The target is a DUF7716 domain-containing protein from Rhodobacterales: MIDTTLGDIMENLDRFSWKDWVFIQIEEKISSSSRCLVIDTNEAELGSDNFTPLAAERLGMKEFLSIQDLQGVLKYLAHYQTNASTAAKCAAATYYFEYDAFMPSEMLNRAGFAGGSNS

The starting design is a 92-residue minibinder: GKYYILKVVAERFNKNTLLVTIILLEFEDGEYRKLRKERLKVPGKLKEEVAEIFKSKGFISGEKKSESKEDALKVLEEILEAIEEAEERAKQ

Structure prediction before any mutation:
Amino acid sequence: MIDTTLGDIMENLDRFSWKDWVFIQIEEKISSSSRCLVIDTNEAELGSDNFTPLAAERLGMKEFLSIQDLQGVLKYLAHYQTNASTAAKCAAATYYFEYDAFMPSEMLNRAGFAGGSNS
Amino acid sequence: GKYYILKVVAERFNKNTLLVTIILLEFEDGEYRKLRKERLKVPGKLKEEVAEIFKSKGFISGEKKSESKEDALKVLEEILEAIEEAEERAKQ
Repeated sequence: MIDTTLGDIMENLDRFSWKDWVFIQIEEKISSSSRCLVIDTNEAELGSDNFTPLAAERLGMKEFLSIQDLQGVLKYLAHYQTNASTAAKCAAATYYFEYDAFMPSEMLNRAGFAGGSNS
Repeated sequence: GKYYILKVVAERFNKNTLLVTIILLEFEDGEYRKLRKERLKVPGKLKEEVAEIFKSKGFISGEKKSESKEDALKVLEEILEAIEEAEERAKQ
């Protein structure tokens, strides 16, 4: 189990197992500074709902995305921006969580992440 | 013009549970708008049944376009019902 931030996860995806899941406080605004747990859901002790890992339940966290999902998010983002900022990566992950669709470049520009090669 | 996209995804959460997501989007002017999202915790042993349900509703690539919001909502409700029935059968 790893306790870190969403920004750290998005910058270091190759350090995590593709089958692990990210847990986050989904009722709060999600940003690069949002606290996350990365958990091997096959090994974790489960909480009261027999689904959510006990460690995540204790922090009021819910399942966000798997590491595999996040790898796909960054792969898609790379088609539009070679050096996307941490904030842009986190925005793309949040978009994917909300829509089950990759964030289009049009949305990225509107959110103010234009010129990802400079960030 | 405006059209609707119904997406279905089944992803293994652990050996006991699939996370099944069903989301209805409206696409207009280069943007999605989320109309409905269902995220279900389904017993992992039902993976093949869920895949067959998706296939029976015409999901080859995990999504379907529709020009009718009502038709897409009907399919969404049919999928939810079919998964519930599969879960009830599995309790026996």

The site on the target includes strand residues Trp21, Phe23 and Glu63 to Ser66, loop residues Thr41, Asn42, Phe51 and Asp100, and helical residues Asp69, Phe97 to Tyr99, Met107 and Arg110. The binder meets it mainly through three strands.

All structures and binding outcomes here are computed predictions, not measurements. Each trial alters the baseline, meaning the best design so far, and its replacements are kept only where stated. Residues below belong to the binder unless identified as the target's.

Q: Leu19, on the second strand, rests against target Trp21. Up, down or flat: predicted binding with histidine in place of Leu19?

A: Down, sharply, with no reliable bound pose. The polar imidazole probably makes a poor substitute for a hydrocarbon side chain against the indole ring.

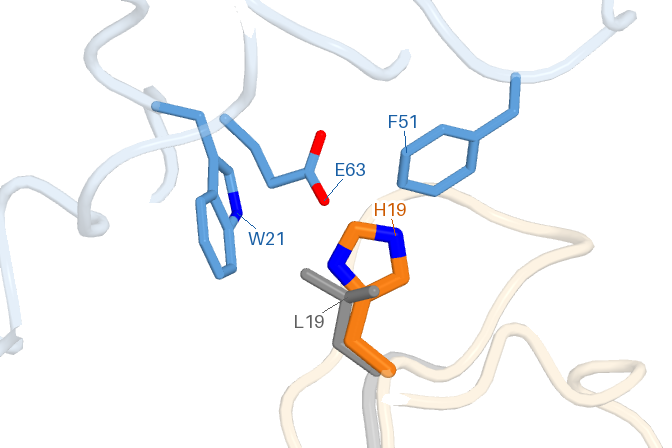
Histidine (orange) in place of Leu19 (gray), laid onto the baseline pose, with target Trp21, Phe51 and Glu63 (blue). Each close-up shows one of several predicted models, with close polar atoms joined by dashes; some don't hold up in repeat predictions, and the text doesn't count them.

Q: Loop residue Lys15 hydrogen-bonds through its backbone to target Asn42, while Leu40 has no lasting target contact. Judge glutamate in place of Lys15 with valine in place of Leu40: does predicted binding drop?

A: No, it climbs steeply, and this becomes the baseline. Glu15 keeps the backbone bond, and Val40 makes no lasting contact. Lys7 gains a hydrogen bond to target Tyr99, while Phe13 gains a backbone bond to target Trp21 and trades target Phe51 for Pro53. Some packing on target Tyr99 is lost. The binder may be seating differently, though neither replacement can be credited alone.

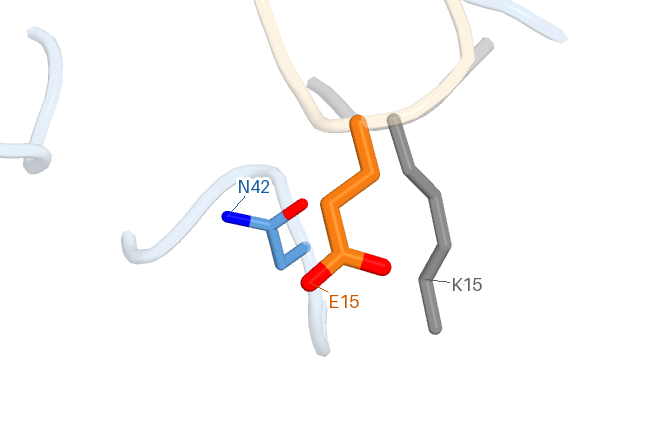
Glutamate in place of Lys15, with target Asn42.

Q: On the first strand, Lys7 bonds to the backbone of target Tyr99 and Asp100, and Phe13 nestles among target Trp21, Phe23, Thr41, Pro53 and Glu63. What would you expect from serine in place of Lys7 and lysine in place of Phe13?

A: Expect much weaker binding, with no dependable pose. Serine may be too short to reach the backbone, and lysine brings charge into a largely nonpolar cluster. Either could be responsible.

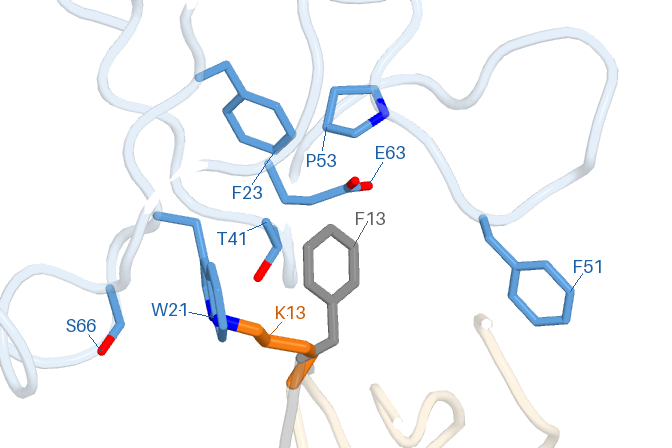
Lysine in place of Phe13, laid onto the baseline pose near target Trp21, Phe23 and Thr41.

Q: Phe59 sits in a loop with no regular target contact. Is predicted binding up, down or flat with isoleucine in its place?

A: Flat, so Phe59 stays. Isoleucine also stays off the target, which probably explains the tolerance. A salt bridge appears between Glu31 and target Arg110 without evident benefit.

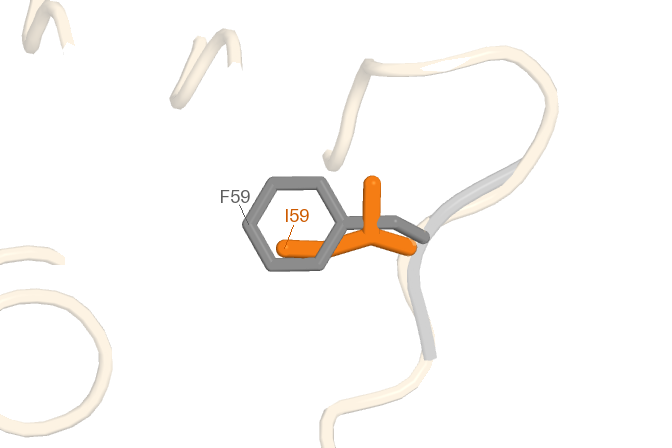
Isoleucine in place of Phe59, with no target residue near enough to draw.

Q: Glu15 meets target Asn42 through a backbone hydrogen bond. Judge valine in place of Glu15: does modelled binding drop?

A: Yes, it drops. Valine keeps the bond and adds packing against target Asn42, so the contacts do not explain the loss. A beta-branched residue may suit this loop less well.

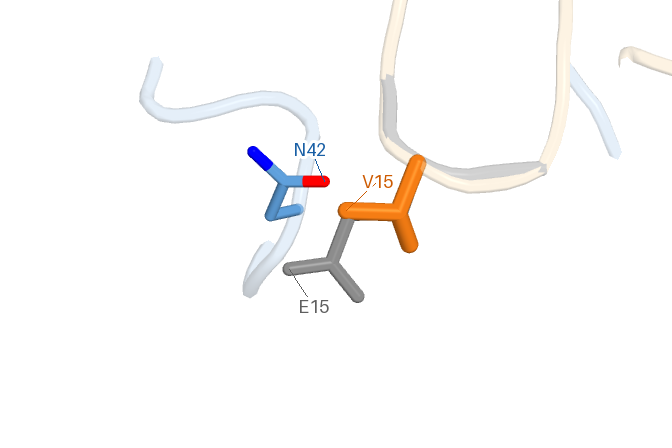
Valine in place of Glu15, with target Asn42.

Q: On the third strand, Glu31 has no persistent target contact in this baseline, and Val42 only grazes target Phe51. What would you expect from lysine in place of Glu31 and isoleucine in place of Val42?

A: Expect far weaker binding. No trustworthy pose emerges. Lysine might repel target Arg110, which Glu31 pairs with in some designs, but the added bulk at position 42 could also matter.

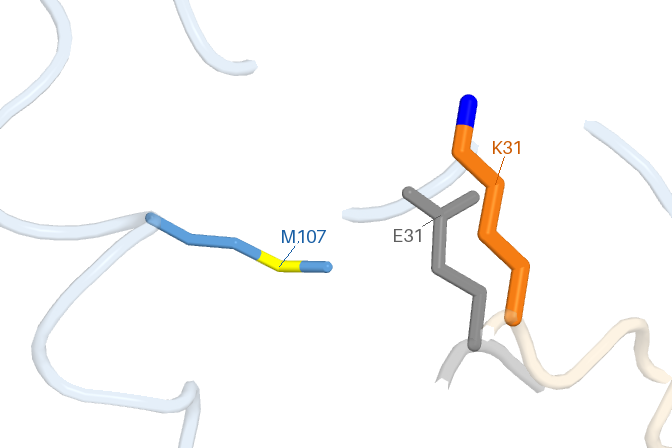
Lysine in place of Glu31, laid onto the baseline pose near target Met107.

Q: Leu19 now lies against both Trp21 and Glu63 of the target. Up, down or flat: predicted binding with histidine in place of Leu19 on this baseline?

A: Far down again, and the pose is uncertain. The same result on two backgrounds strengthens the inference that this position needs nonpolar packing.

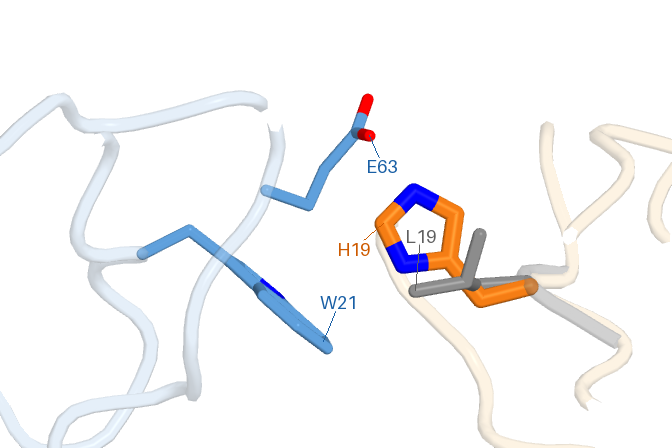
Histidine in place of Leu19, laid onto the baseline pose near target Trp21 and Glu63.

Q: Phe13 sits against target Trp21, Phe23 and their neighbours, whereas Leu35 has no stable target contact. Judge threonine in place of Phe13 with lysine in place of Leu35: does computed binding drop?

A: Yes, it drops heavily, leaving no convincing pose. Small, polar threonine probably cannot fill the space of the phenyl ring, although Lys35 may contribute too.

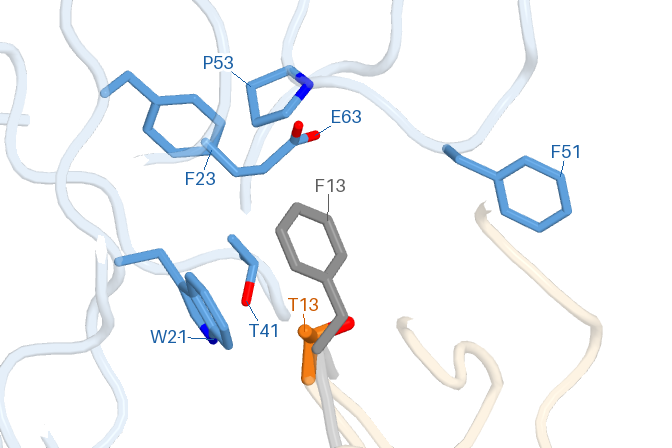
Threonine in place of Phe13, laid onto the baseline pose near target Trp21, Phe23 and Phe51.

Q: Lys41, on the third strand, touches target Phe51, hydrogen-bonds to target Thr52 and forms a salt bridge with target Glu63. What would you expect from proline in its place?

A: Expect stronger binding, and Pro41 joins the baseline. Proline gives up the polar contacts but stays against target Phe51. Phe13 regains that ring while leaving target Pro53 and Glu63, and Arg39 settles against target Glu63. A compact, rigid ring may be worth more here than the bonds of a flexible lysine.

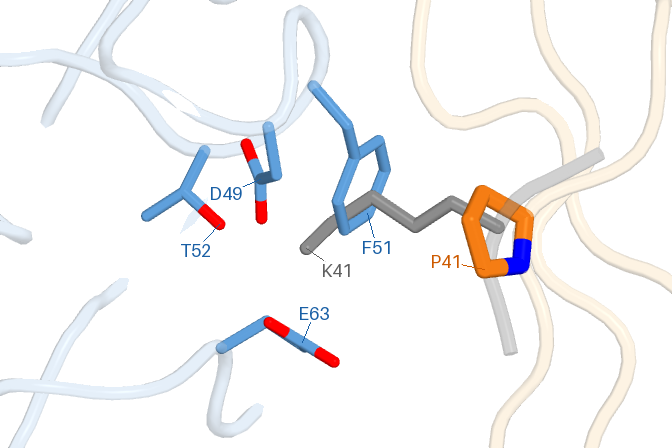
Proline in place of Lys41, with target Asp49, Phe51, Thr52 and Glu63.

Q: Tyr32, on the third strand, leans on target Tyr99, and loop residue Ser61 has no lasting target contact. Is predicted binding up, down or flat with valine in place of Tyr32 and glycine in place of Ser61?

A: Flat, and neither is kept. Valine still reaches target Tyr99, and Lys34 adds packing on target Glu98. Position 32 apparently can manage without an aromatic ring.

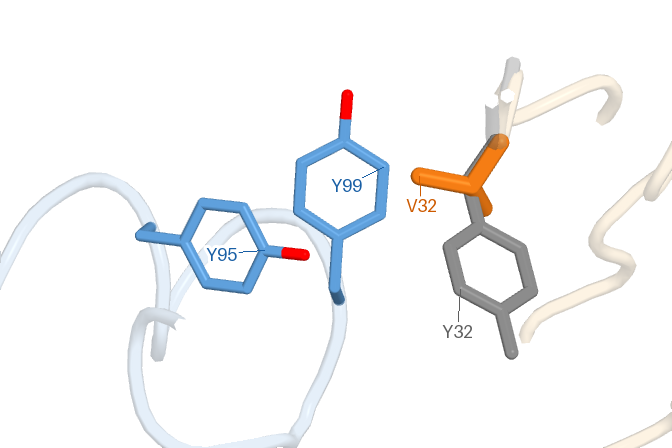
Valine in place of Tyr32, with target Tyr95 and Tyr99.

Q: Glu15 bonds to and rests against target Asn42, and Pro41 touches target Phe51. Judge alanine in place of Glu15 with serine in place of Pro41: does predicted binding drop?

A: Yes, by a wide margin, with no reliable pose. Both replacements could remove packing, and serine also frees a backbone that proline restrains. Their shares cannot be separated.

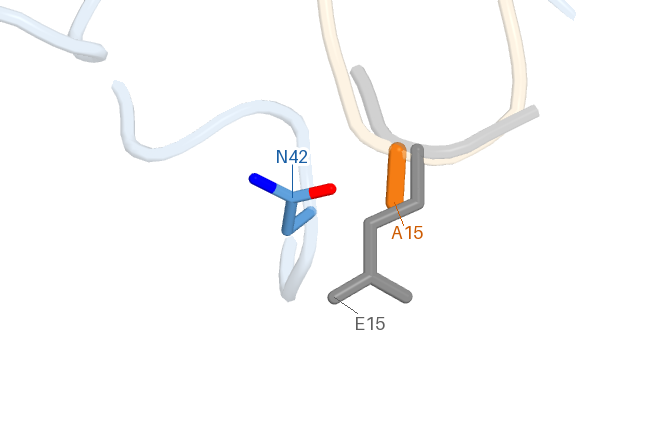
Alanine in place of Glu15, laid onto the baseline pose near target Asn42.

Q: Lys7 bonds to the backbone of target Tyr99 and Asp100, while Leu19 contacts target Trp21, Phe51 and Glu63. What would you expect from arginine in place of Lys7 and valine in place of Leu19?

A: Expect much weaker binding. Arginine holds only target Tyr99, and valine only target Phe51. New contacts elsewhere, including a bond from Glu11 to target Ser66, do not compensate. Both replacements preserve chemical class, so length and shape probably matter at one or both positions.

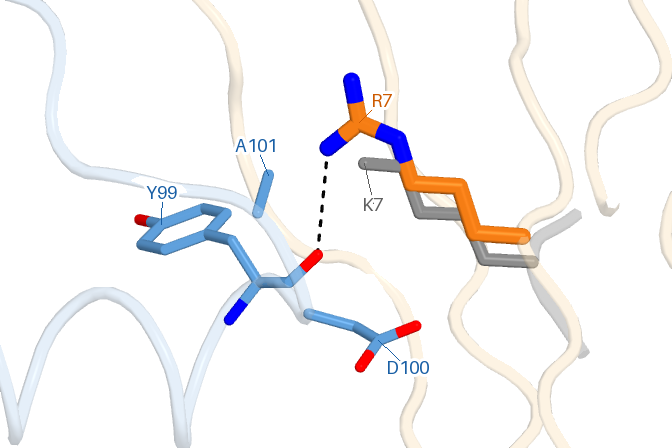
Arginine in place of Lys7, with target Tyr99, Asp100 and Ala101.

Q: Glu11, on the first strand, lies against target Trp21 near the like charge of target Asp69, and Glu15 contacts target Asn42. Up, down or flat: modelled binding with isoleucine in place of Glu11 and arginine in place of Glu15?

A: Down, steeply. Isoleucine still touches target Trp21, and arginine adds a bond to target Asn42 and a salt bridge with target Glu43. However, Arg12 loses its backbone bond to target Trp21, and Leu19 leaves target Glu63. A shift in the first strand may outweigh the gains.

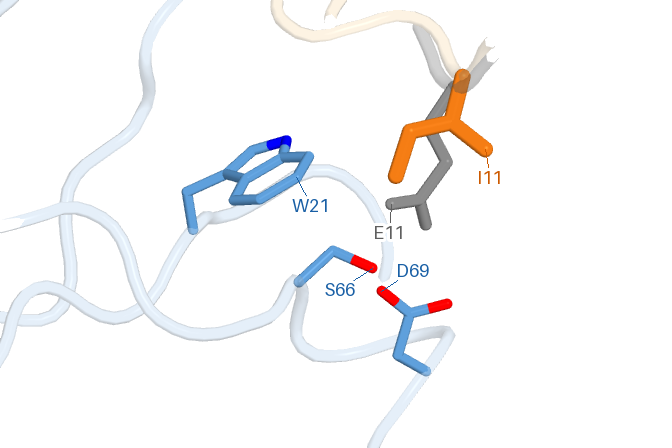
Isoleucine in place of Glu11, with target Trp21, Ser66 and Asp69.

Q: Phe13 is surrounded by target Trp21, Phe23, Thr41 and Phe51. Judge leucine in place of Phe13: does predicted binding drop?

A: Yes, it drops sharply, and no dependable pose remains. This lone replacement suggests that hydrophobicity is not enough: the target's aromatic cluster seems to need the size and flat face of a ring.

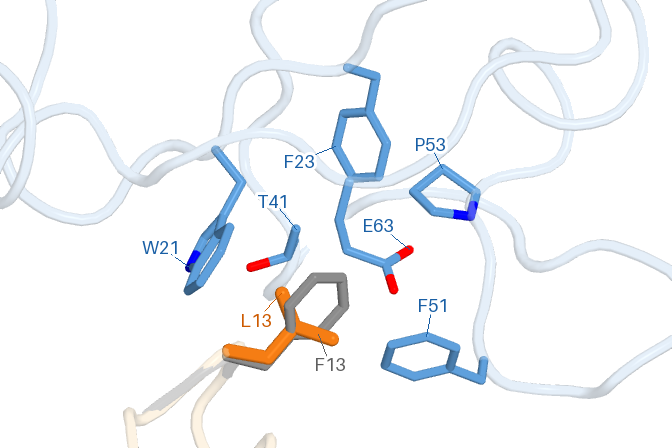
Leucine in place of Phe13, laid onto the baseline pose near target Trp21, Phe23, Thr41 and Phe51.

Q: Glu11 touches target Trp21 and sits close to the negative charge of target Asp69. What would you expect from lysine in place of Glu11?

A: Expect roughly unchanged binding, so Glu11 stays. Lysine forms a salt bridge with target Asp69 and a hydrogen bond to target Tyr96, but leaves target Trp21. The polar gains and lost packing may cancel.

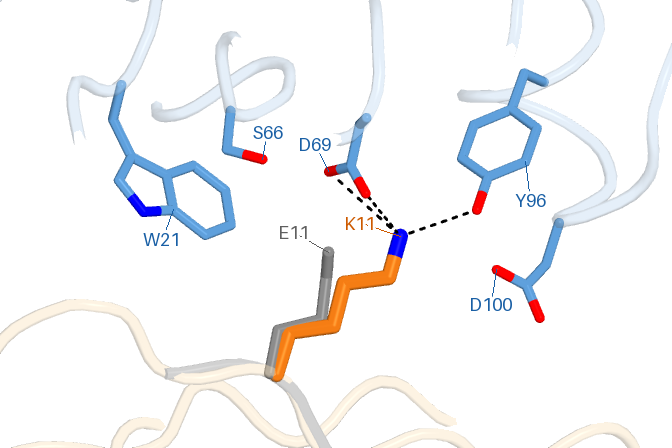
Lysine in place of Glu11, with target Trp21, Asp69 and Tyr96.

Q: Ile23, on the second strand, touches target Asp100, while Ile79, in the second helix, has no regular target contact. Is predicted binding up, down or flat with leucine in place of Ile23 and threonine in place of Ile79?

A: Up, and both enter the baseline. Leu23 lies against target Tyr99, plausibly a better partner for a hydrocarbon than aspartate. Thr79 stays off the target, but an indirect contribution cannot be excluded.

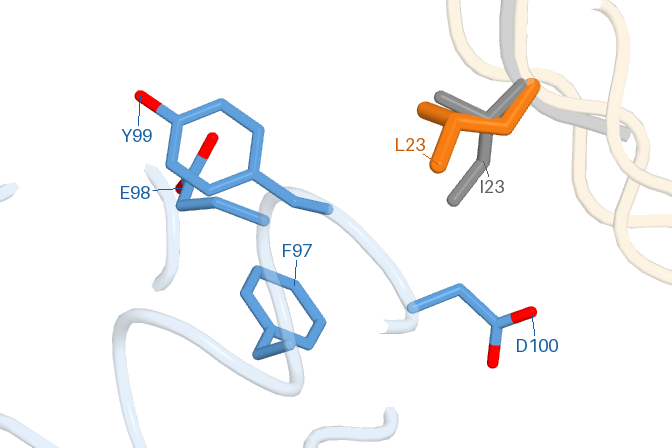
Leucine in place of Ile23, with target Phe97, Glu98, Tyr99 and Asp100.

Q: Glu11 rests on target Trp21, to which Arg12 makes a backbone hydrogen bond. Judge isoleucine in place of Glu11 with leucine in place of Arg12: does computed binding drop?

A: Yes, considerably. Ile11 keeps its packing, but Leu12 loses the bond and only brushes target Trp21, and Leu19 loses target Glu63. Both Ile11 variants show these losses, hinting that isoleucine shifts the strand, though it is never tried alone.

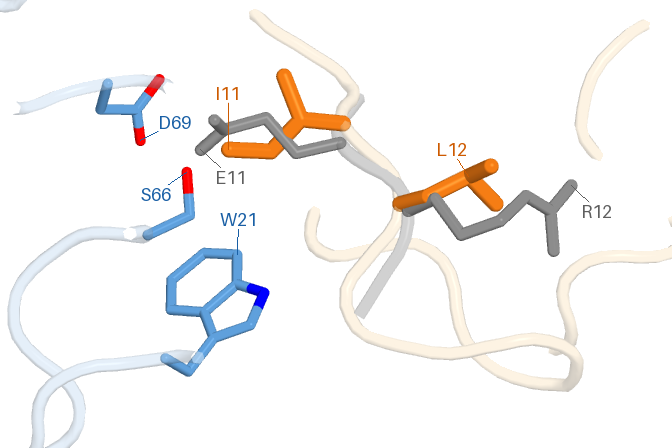
Isoleucine in place of Glu11 and leucine in place of Arg12, with target Trp21, Ser66 and Asp69.

Q: On the second strand, Thr17 contacts target Phe51 and Leu23 contacts target Tyr99. What would you expect from serine in place of Thr17 and isoleucine in place of Leu23?

A: Expect far weaker binding. Serine still meets target Phe51, and isoleucine touches target Tyr99 and Asp100, so the contacts leave the loss unexplained. Threonine's methyl group, leucine's shape or both may matter.

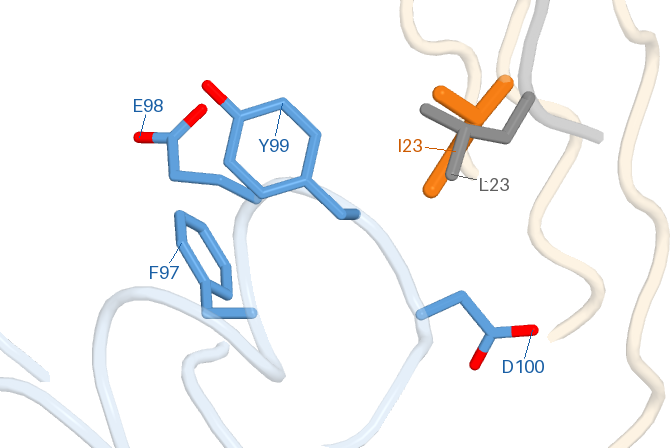
Isoleucine in place of Leu23, with target Phe97, Glu98, Tyr99 and Asp100.

Q: On the third strand, Tyr32 touches target Tyr99, and Lys34 forms a salt bridge with target Glu98. Up, down or flat: predicted binding with valine in place of both Tyr32 and Lys34?

A: Down. Both valines contact target Tyr99, but the salt bridge is gone. Since Val32 is tolerated in an earlier pairing, losing Lys34 is the likelier cause.

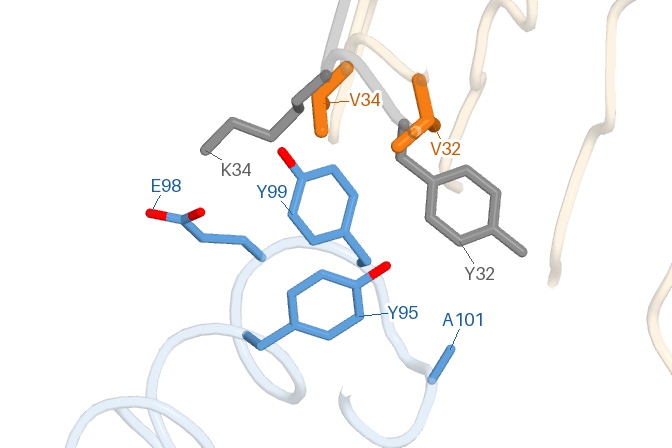
Valine in place of both Tyr32 and Lys34, with target Tyr95, Glu98, Tyr99 and Ala101.

The best design overall carries Glu15, Leu23, Val40, Pro41 and Thr79. Its interface is confidently modelled, and its predicted binding is far better than that of the start.

Its sequence is: GKYYILKVVAERFNENTLLVTILLLEFEDGEYRKLRKERVPVPGKLKEEVAEIFKSKGFISGEKKSESKEDALKVLEETLEAIEEAEERAKQ

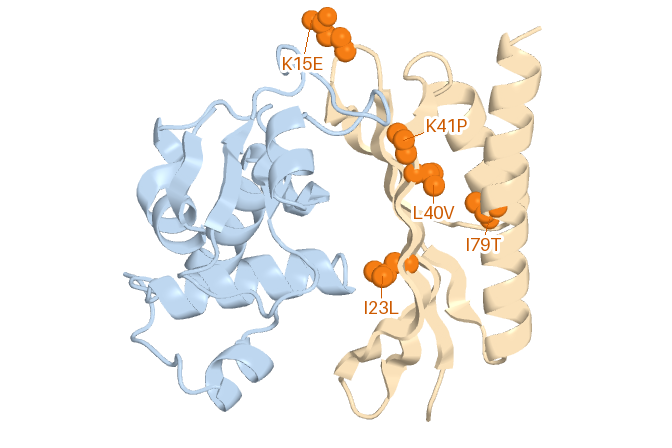
The final complex, with the target pale blue, the binder pale orange and the side chains that differ from the start as orange spheres.

The predictions favor a binder that fits closely against the target's aromatic Trp21, Phe23 and Phe51. The clearest preferences are an aromatic ring at position 13, leucine at 19 and proline at 41, each supported by a single replacement. Thr17 adds packing, and backbone hydrogen bonds from positions 12, 13 and 15 hold target Trp21, Thr41 and Asn42. Designs with glutamate at 15 fare best, while position 11 accepts a long side chain of either charge.

Around target Tyr99, the evidence comes from paired replacements and is less certain. It favors Lys7 for reaching the target's backbone, Leu23 for packing and Lys34 for pairing with target Glu98, and perhaps Glu31 opposite target Arg110.

The predictions argue against shrinking Phe13 or making position 13 or 19 polar, and cast doubt on beta-branched residues at 11 and 15. They also discourage buying new salt bridges at the cost of the packing and backbone bond at target Trp21.